An antibody Fv against a Thalassovita DjlA N-terminal domain-containing protein

The starting design is an antibody Fv that sits with both VH and VL against a largely helical target, the co-chaperone DjlA N-terminal domain-containing protein from Thalassovita.

Target: MFANLLSALTGHRHEETLPEPDAAMALGALLVRVAKSNLSYRVEEIRRIDRLLAKIHDLSPVDAAKMRATCEKLEKRAPPTEIFAELIREGVDFDDRLQALEAMWQVVLADGKQSPEQTEIVTRAQHALGLSEADNLTARTRAKQAR

Starting design: VH: QVQLQESGPGLVKPSETLSLTCTVSGGSISKLFAELGWIRQPPGKGLEWIGSIYGGTYTAYNPSLKSRVTISVDTSKNQFSLKMNSMTAADTAVYYCARDDLLRFDSSSEDWQLTGNYWGQGTLVTVSS VL: QSALTQPPSVSGAPGQRVAISCTGSSANSRYFSDVHWYQQLPRTAPKLLIYGDDGRPSGVPDRFSGSQSGTSASLVITGLQPEDEADYFCQSDDYFLGTEVFGTGTKVTVL

Every structure and every effect on binding here is a computational prediction, not a measurement. Numbering is sequential along each chain. Binder residues carry VH or VL, and unprefixed residues are the target's.

CDR-H3 lays VH Phe105 against Leu5, Leu9 and Thr70, while VH Trp112 nestles among Leu5, Pro21, Met25, Thr70, Lys73 and Leu74. VH Leu32, VH Phe33 and VH Tyr54 cover a hydrophobic patch around Ile83. VH Asp111 and VL Asp34 form salt bridges with Arg77, and VL Asp53 with Lys76. From CDR-L3, VL Phe96 reaches the helix bearing Ile121 and Arg124. This design is the first reference, and any variant that improves on the reference replaces it.

Trial 1. After VL Tyr31His and VL Gly98Asp, predicted binding is better than the reference's. Neither old residue holds a steady contact. The histidine, in CDR-L1, hydrogen-bonds to the Ser37 backbone, and the aspartate, in CDR-L3, forms a salt bridge with Arg124, although it lies near the like charge of Glu82. VH Tyr58 also gains a hydrogen bond to Glu82. Either mutation could be responsible, and both are carried forward.

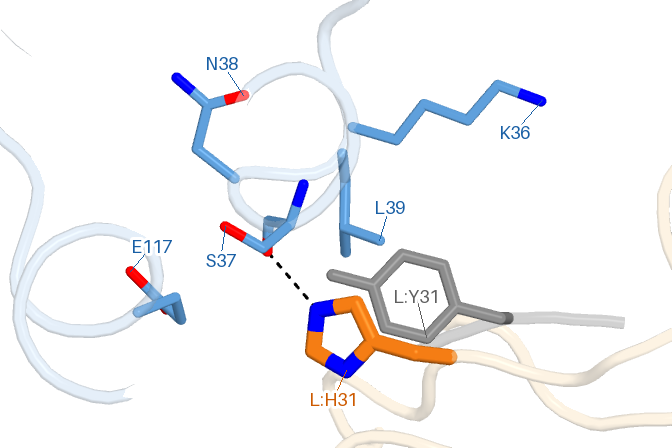
VL Tyr31His, with the old side chain gray, the new one orange, and target residues including Ser37 and Leu39 blue. The close-ups each come from a single predicted structure, whose polar contacts are dashed; some don't hold up in repeat predictions, and the text doesn't count them.

Trial 2. Together, VH Tyr58His, VL Gly55Leu, VL Asp93Tyr and VL Tyr95Phe enhance predicted affinity. In CDR-L3, VL Tyr93 rests on Ala78 and Pro80, a nonpolar surface that plausibly suits a ring better than a carboxylate. VL Phe95 keeps Arg33 and adds Ser37, Ile121 and a backbone hydrogen bond to Arg124. VH His58 stays on Pro80 and Glu82 without the tyrosine's hydrogen bond, VL Leu55 only grazes Arg77, and VL Asp98 loses its salt bridge. The added packing may explain the gain, but no mutation is tested alone. All four join the reference.

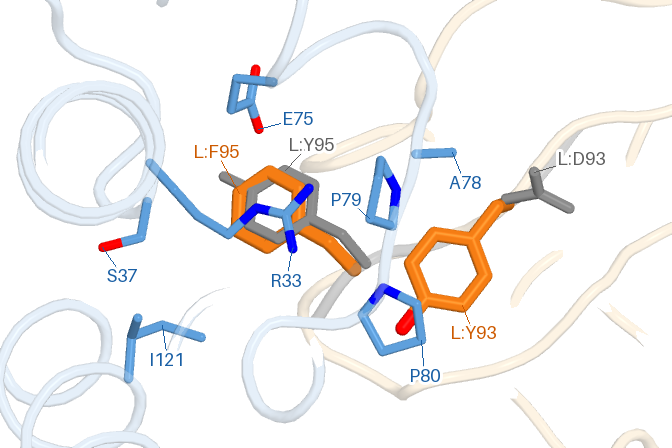
VL Tyr95Phe and VL Asp93Tyr with Arg33, Ser37, Ala78, Pro80 and Ile121.

Trial 3. Introducing VH Leu32His, VH Tyr54Leu, VL His31Leu and VL Phe95Tyr sharply lowers predicted affinity. In CDR-H1, VH His32 gives up the leucine's hold on Ile83, Glu86 and Leu87, and in CDR-H2, VH Leu54 keeps Pro80 but loses Ile83. VL Leu31 lets go of Ser37 and Leu39, and VL Tyr95 also loses Ser37. Uncovering both the Ile83 patch and the Ser37 region probably accounts for the drop. The reference stands.

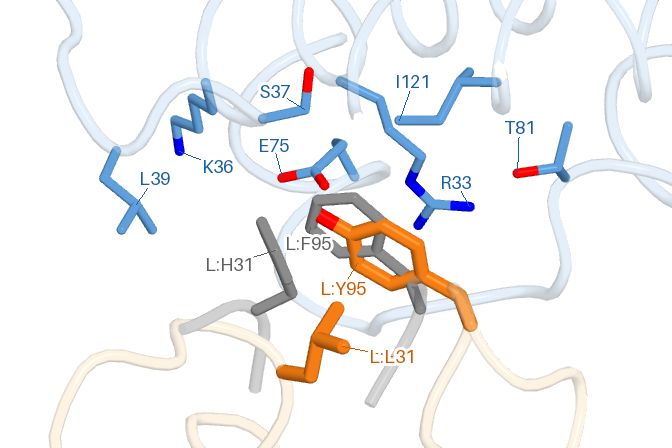
VL Phe95Tyr and VL His31Leu with Arg33, Ser37, Leu39 and Ile121.

Trial 4. With VH Asp111Ser, VL Asp34Ser, VL Gly52Arg and VL Tyr93Asn, one would expect much weaker binding. The serines remove salt bridges to Lys76 and Arg77. VL Arg52 reaches Lys73 and Arg77, but brings positive charge to an already basic stretch. VL Asn93 keeps Ala78 and loses Pro80. Poorer charge complementarity is a likely cause, and none of these mutations is kept.

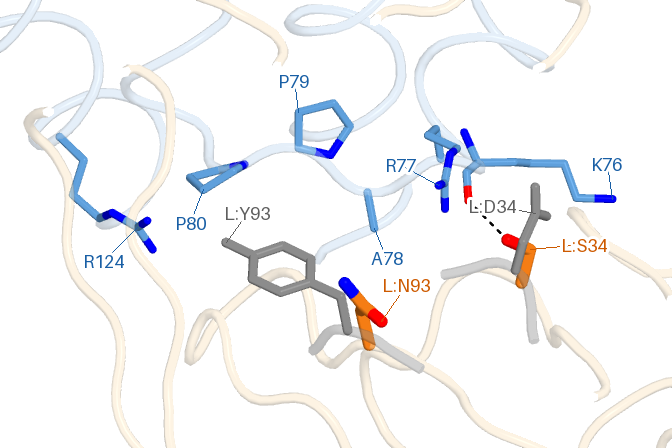
VL Asp34Ser and VL Tyr93Asn with Lys76, Arg77, Ala78 and Pro80.

Trial 5. The combination of VH Phe33Leu, VH Ser109Val, VL His31Tyr and VL Leu55Val seems not to matter for predicted binding. VH Leu33 retains Pro21 but not Pro79, Ile83 or Leu87. VL Tyr31 still touches Ser37, and VL Arg30 now supplies the hydrogen bond to its backbone, perhaps compensating. Neither valine makes appreciable contact. The reference is unchanged.

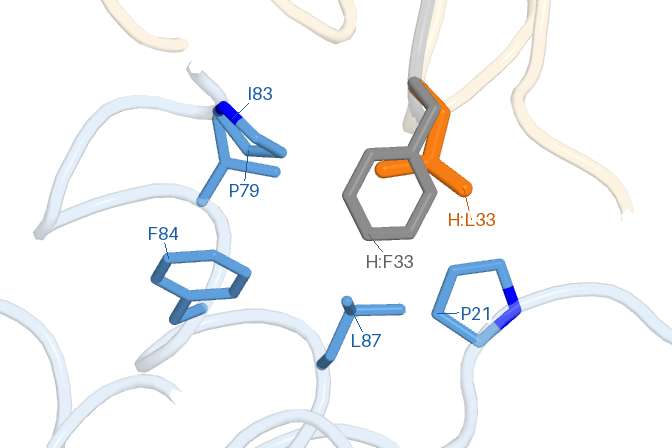
VH Phe33Leu with Pro21, Pro79, Ile83 and Leu87.

Trial 6. After VH Thr57Ile and VH Glu110Asp, modelled binding is on par with the reference's. The CDR-H2 isoleucine lies against Ile83 and Glu86, where threonine only brushed Ile83, yet the extra contact brings no evident benefit. VH residue 110 bonds to Lys73 through its backbone, which survives the shortening of the side chain. Neither mutation is kept.

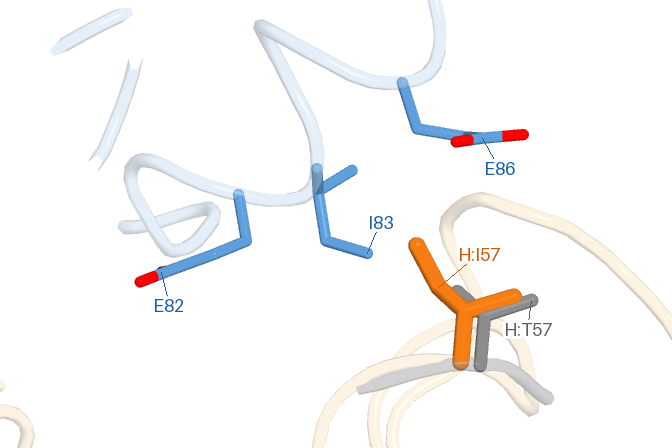
VH Thr57Ile with Glu82, Ile83 and Glu86.

Trial 7. The VL Ser33Pro and VL Tyr93Lys mutations reduce predicted affinity. The proline loses serine's contact with Ala78, and the lysine finds no steady partner, abandoning Ala78 and Pro80. Nearby, VL His31 comes away from Ser37 and Leu39. Proline may distort CDR-L1, and a charged side chain probably suits the nonpolar surface poorly. Both are dropped.

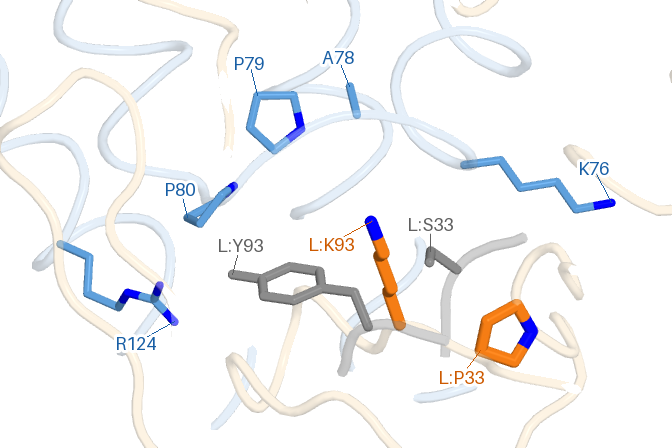
VL Tyr93Lys and VL Ser33Pro with Lys76, Ala78 and Pro80.

Trial 8. Introducing VH Phe33Leu, VH Ala34Leu, VH Ser107Pro and VL Asp94Asn leaves computed affinity about where it was. VH Leu33 touches Glu20, Pro21 and Leu87, suggesting that a smaller hydrophobic residue covers enough of this site. VH Pro107 just skims Leu18, and the other two positions remain off the interface. The reference stays.

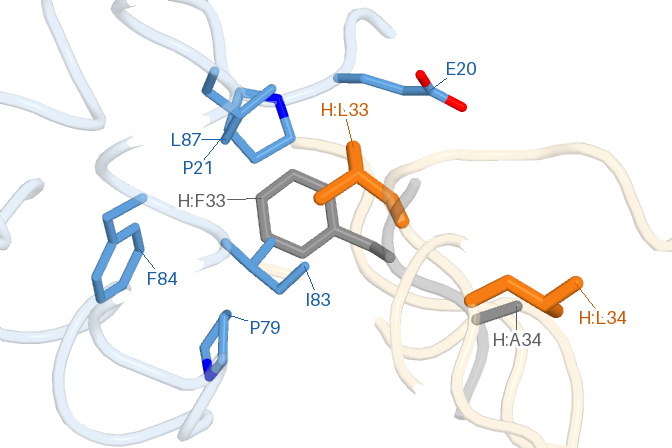
VH Phe33Leu and VH Ala34Leu with Glu20, Pro21, Ile83 and Leu87.

Trial 9. One would expect the variant with VH Leu103Tyr, VH Phe105Asn, VL Ser33Val and VL Tyr93Val to bind far more weakly. VH Asn105 loses the ring's contacts with Leu5, Leu9, Leu18 and Thr70, and VH Tyr103 leaves Pro21 and Arg77. VL Val33 loses Ala78, and VL Val93 loses Pro80. The Fv shifts on the target, and VH Asp111 and VH Trp112 no longer bond to Arg77. A polar residue facing the leucine cluster is a plausible contributor, though it is not isolated. The variant is set aside.

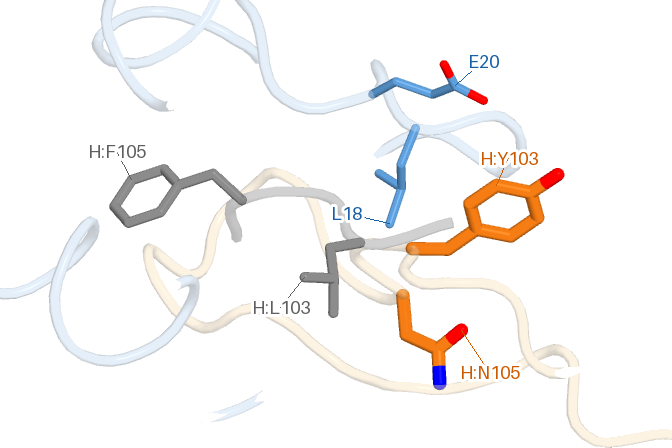
VH Phe105Asn and VH Leu103Tyr with Leu18 and Glu20, the old binder superimposed on the new pose.

Trial 10. Pairing VH Phe33Leu with VH Thr57Ile appears to make little difference to predicted binding. The leucine contacts only Glu20 and Pro21, and VH Leu32 also slips off Ile83, while the isoleucine picks up Ile83 and Glu86. This need not be compensation, since each mutation has appeared in neutral variants without the other. Neither is adopted.

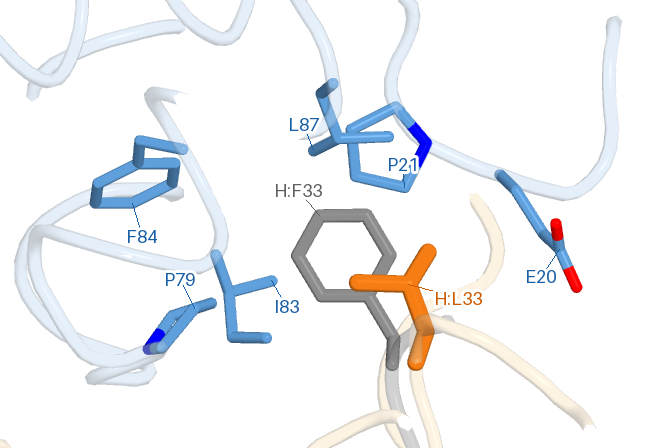
VH Phe33Leu with Glu20, Pro21, Pro79 and Ile83.

Trial 11. After VH Glu110Asp and VL Phe96Leu, predicted binding roughly matches the reference's. The leucine preserves the ring's contacts with Glu117, Glu120 and Ile121 and the backbone hydrogen bond to Arg124, so aromaticity seems unnecessary here. VH Asp110 adds a salt bridge to Lys73 and VL Asp98 regains its own with Arg124, without apparent reward. The reference holds.

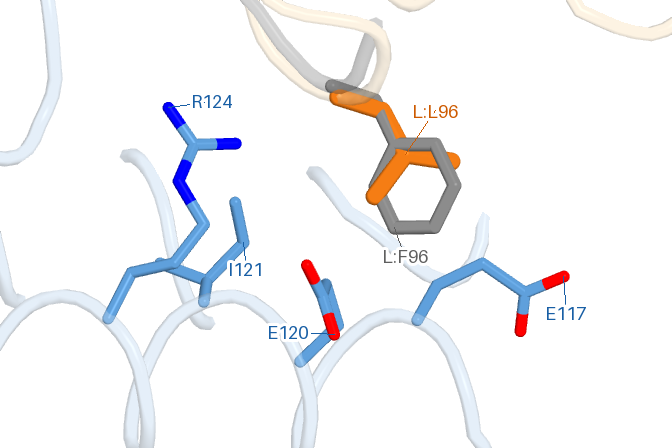
VL Phe96Leu with Glu117, Glu120, Ile121 and Arg124.

Trial 12. The VH Leu32Tyr and VH Tyr54Trp mutations are neutral for modelled affinity. The tyrosine keeps Leu87 and trades Ile83 and Glu86 for packing and a hydrogen bond with Glu90. The tryptophan covers Pro80 and Ile83 as its predecessor did. This patch apparently accepts larger rings without favoring them, and neither is kept.

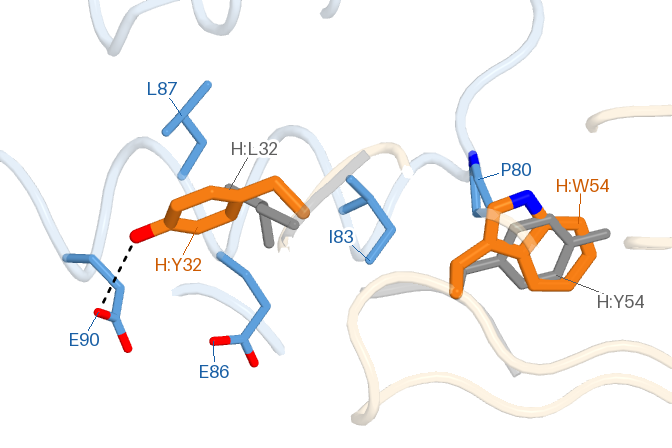
VH Leu32Tyr and VH Tyr54Trp with Pro80, Ile83, Leu87 and Glu90.

Trial 13. Introducing VH Phe105Tyr, VH Ser109Lys, VL Gly52Tyr and VL Phe95Glu greatly lowers predicted affinity. The variant cannot be placed reliably on the target, so no new contacts explain the result. The old contacts suggest possibilities: a hydroxyl among the target's leucines, bulk beside Arg77, or a charge where VL Phe95 meets Ile121. The reference is retained.

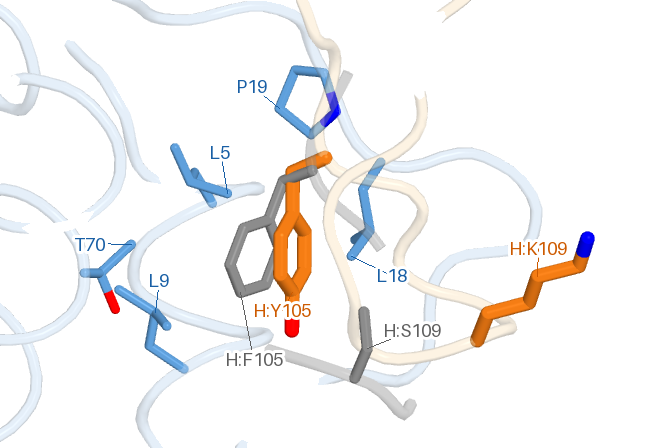
VH Phe105Tyr and VH Ser109Lys with Leu5, Leu9, Leu18 and Thr70, the variant superimposed on the earlier design's pose.

Trial 14. With VH Leu103Ile and VH Phe105Met, one would expect binding about as tight as the reference's. The isoleucine loses Arg77 and merely brushes Glu20 and Pro21, and the methionine keeps only Leu9. The thinner contacts do not explain the tie, though staying nonpolar may matter more here than exact shape. Neither mutation is carried forward.

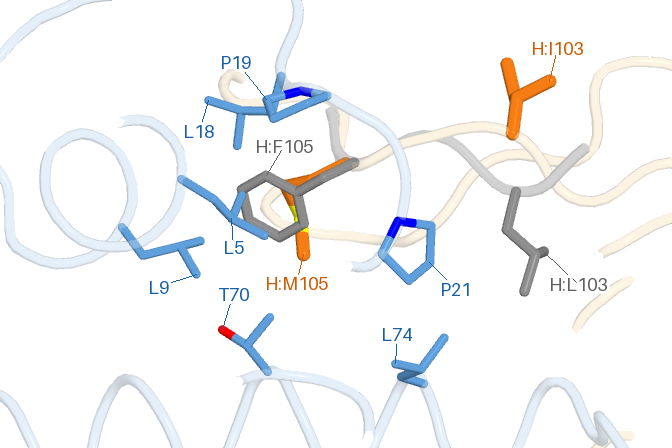
VH Phe105Met and VH Leu103Ile with Leu5, Leu9, Leu18 and Pro21.

The best design comes from trial 2 and carries VH Tyr58His, VL Tyr31His, VL Gly55Leu, VL Asp93Tyr, VL Tyr95Phe and VL Gly98Asp. It is predicted to bind far better than the start, with a confidently modelled interface.

Final design: VH: QVQLQESGPGLVKPSETLSLTCTVSGGSISKLFAELGWIRQPPGKGLEWIGSIYGGTHTAYNPSLKSRVTISVDTSKNQFSLKMNSMTAADTAVYYCARDDLLRFDSSSEDWQLTGNYWGQGTLVTVSS VL: QSALTQPPSVSGAPGQRVAISCTGSSANSRHFSDVHWYQQLPRTAPKLLIYGDDLRPSGVPDRFSGSQSGTSASLVITGLQPEDEADYFCQSYDFFLDTEVFGTGTKVTVL

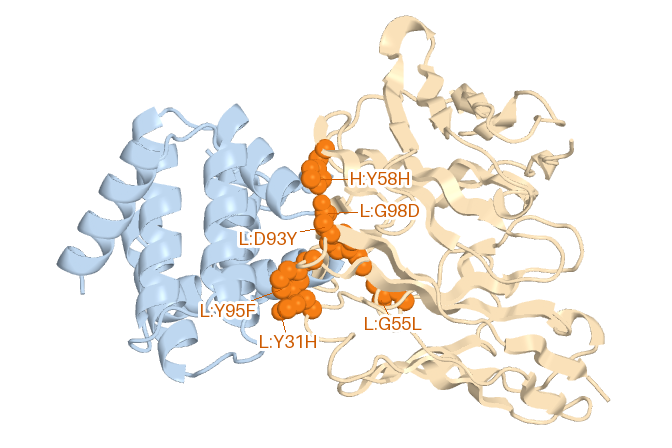
The final complex, with the target pale blue, the binder pale orange, and side chains that differ from the start as orange spheres.

The predictions favor a binder that combines hydrophobic coverage with acidic partners for Lys76 and Arg77, supplied by VH Asp111, VL Asp34 and VL Asp53. The Leu5 and Leu9 region takes phenylalanine or methionine at VH 105, alongside VH Trp112, which makes broad contact but is never varied. The Ile83 patch takes leucine or tyrosine at VH 32, phenylalanine or leucine at VH 33, and an aromatic ring at VH 54. On the other chain, the favored set is VL His31 at Ser37, VL Tyr93 over Ala78 and Pro80, VL Phe95 against Arg33 and Ile121, and a hydrophobic residue at VL 96.

Because the mutations come in groups, the warnings are inferences. The predictions disfavor small polar or charged residues at these packing sites, proline at VL 33, and removing acids or adding positive charge near Arg77. Extra contacts from VH 57 or VH 110 bring no predicted gain.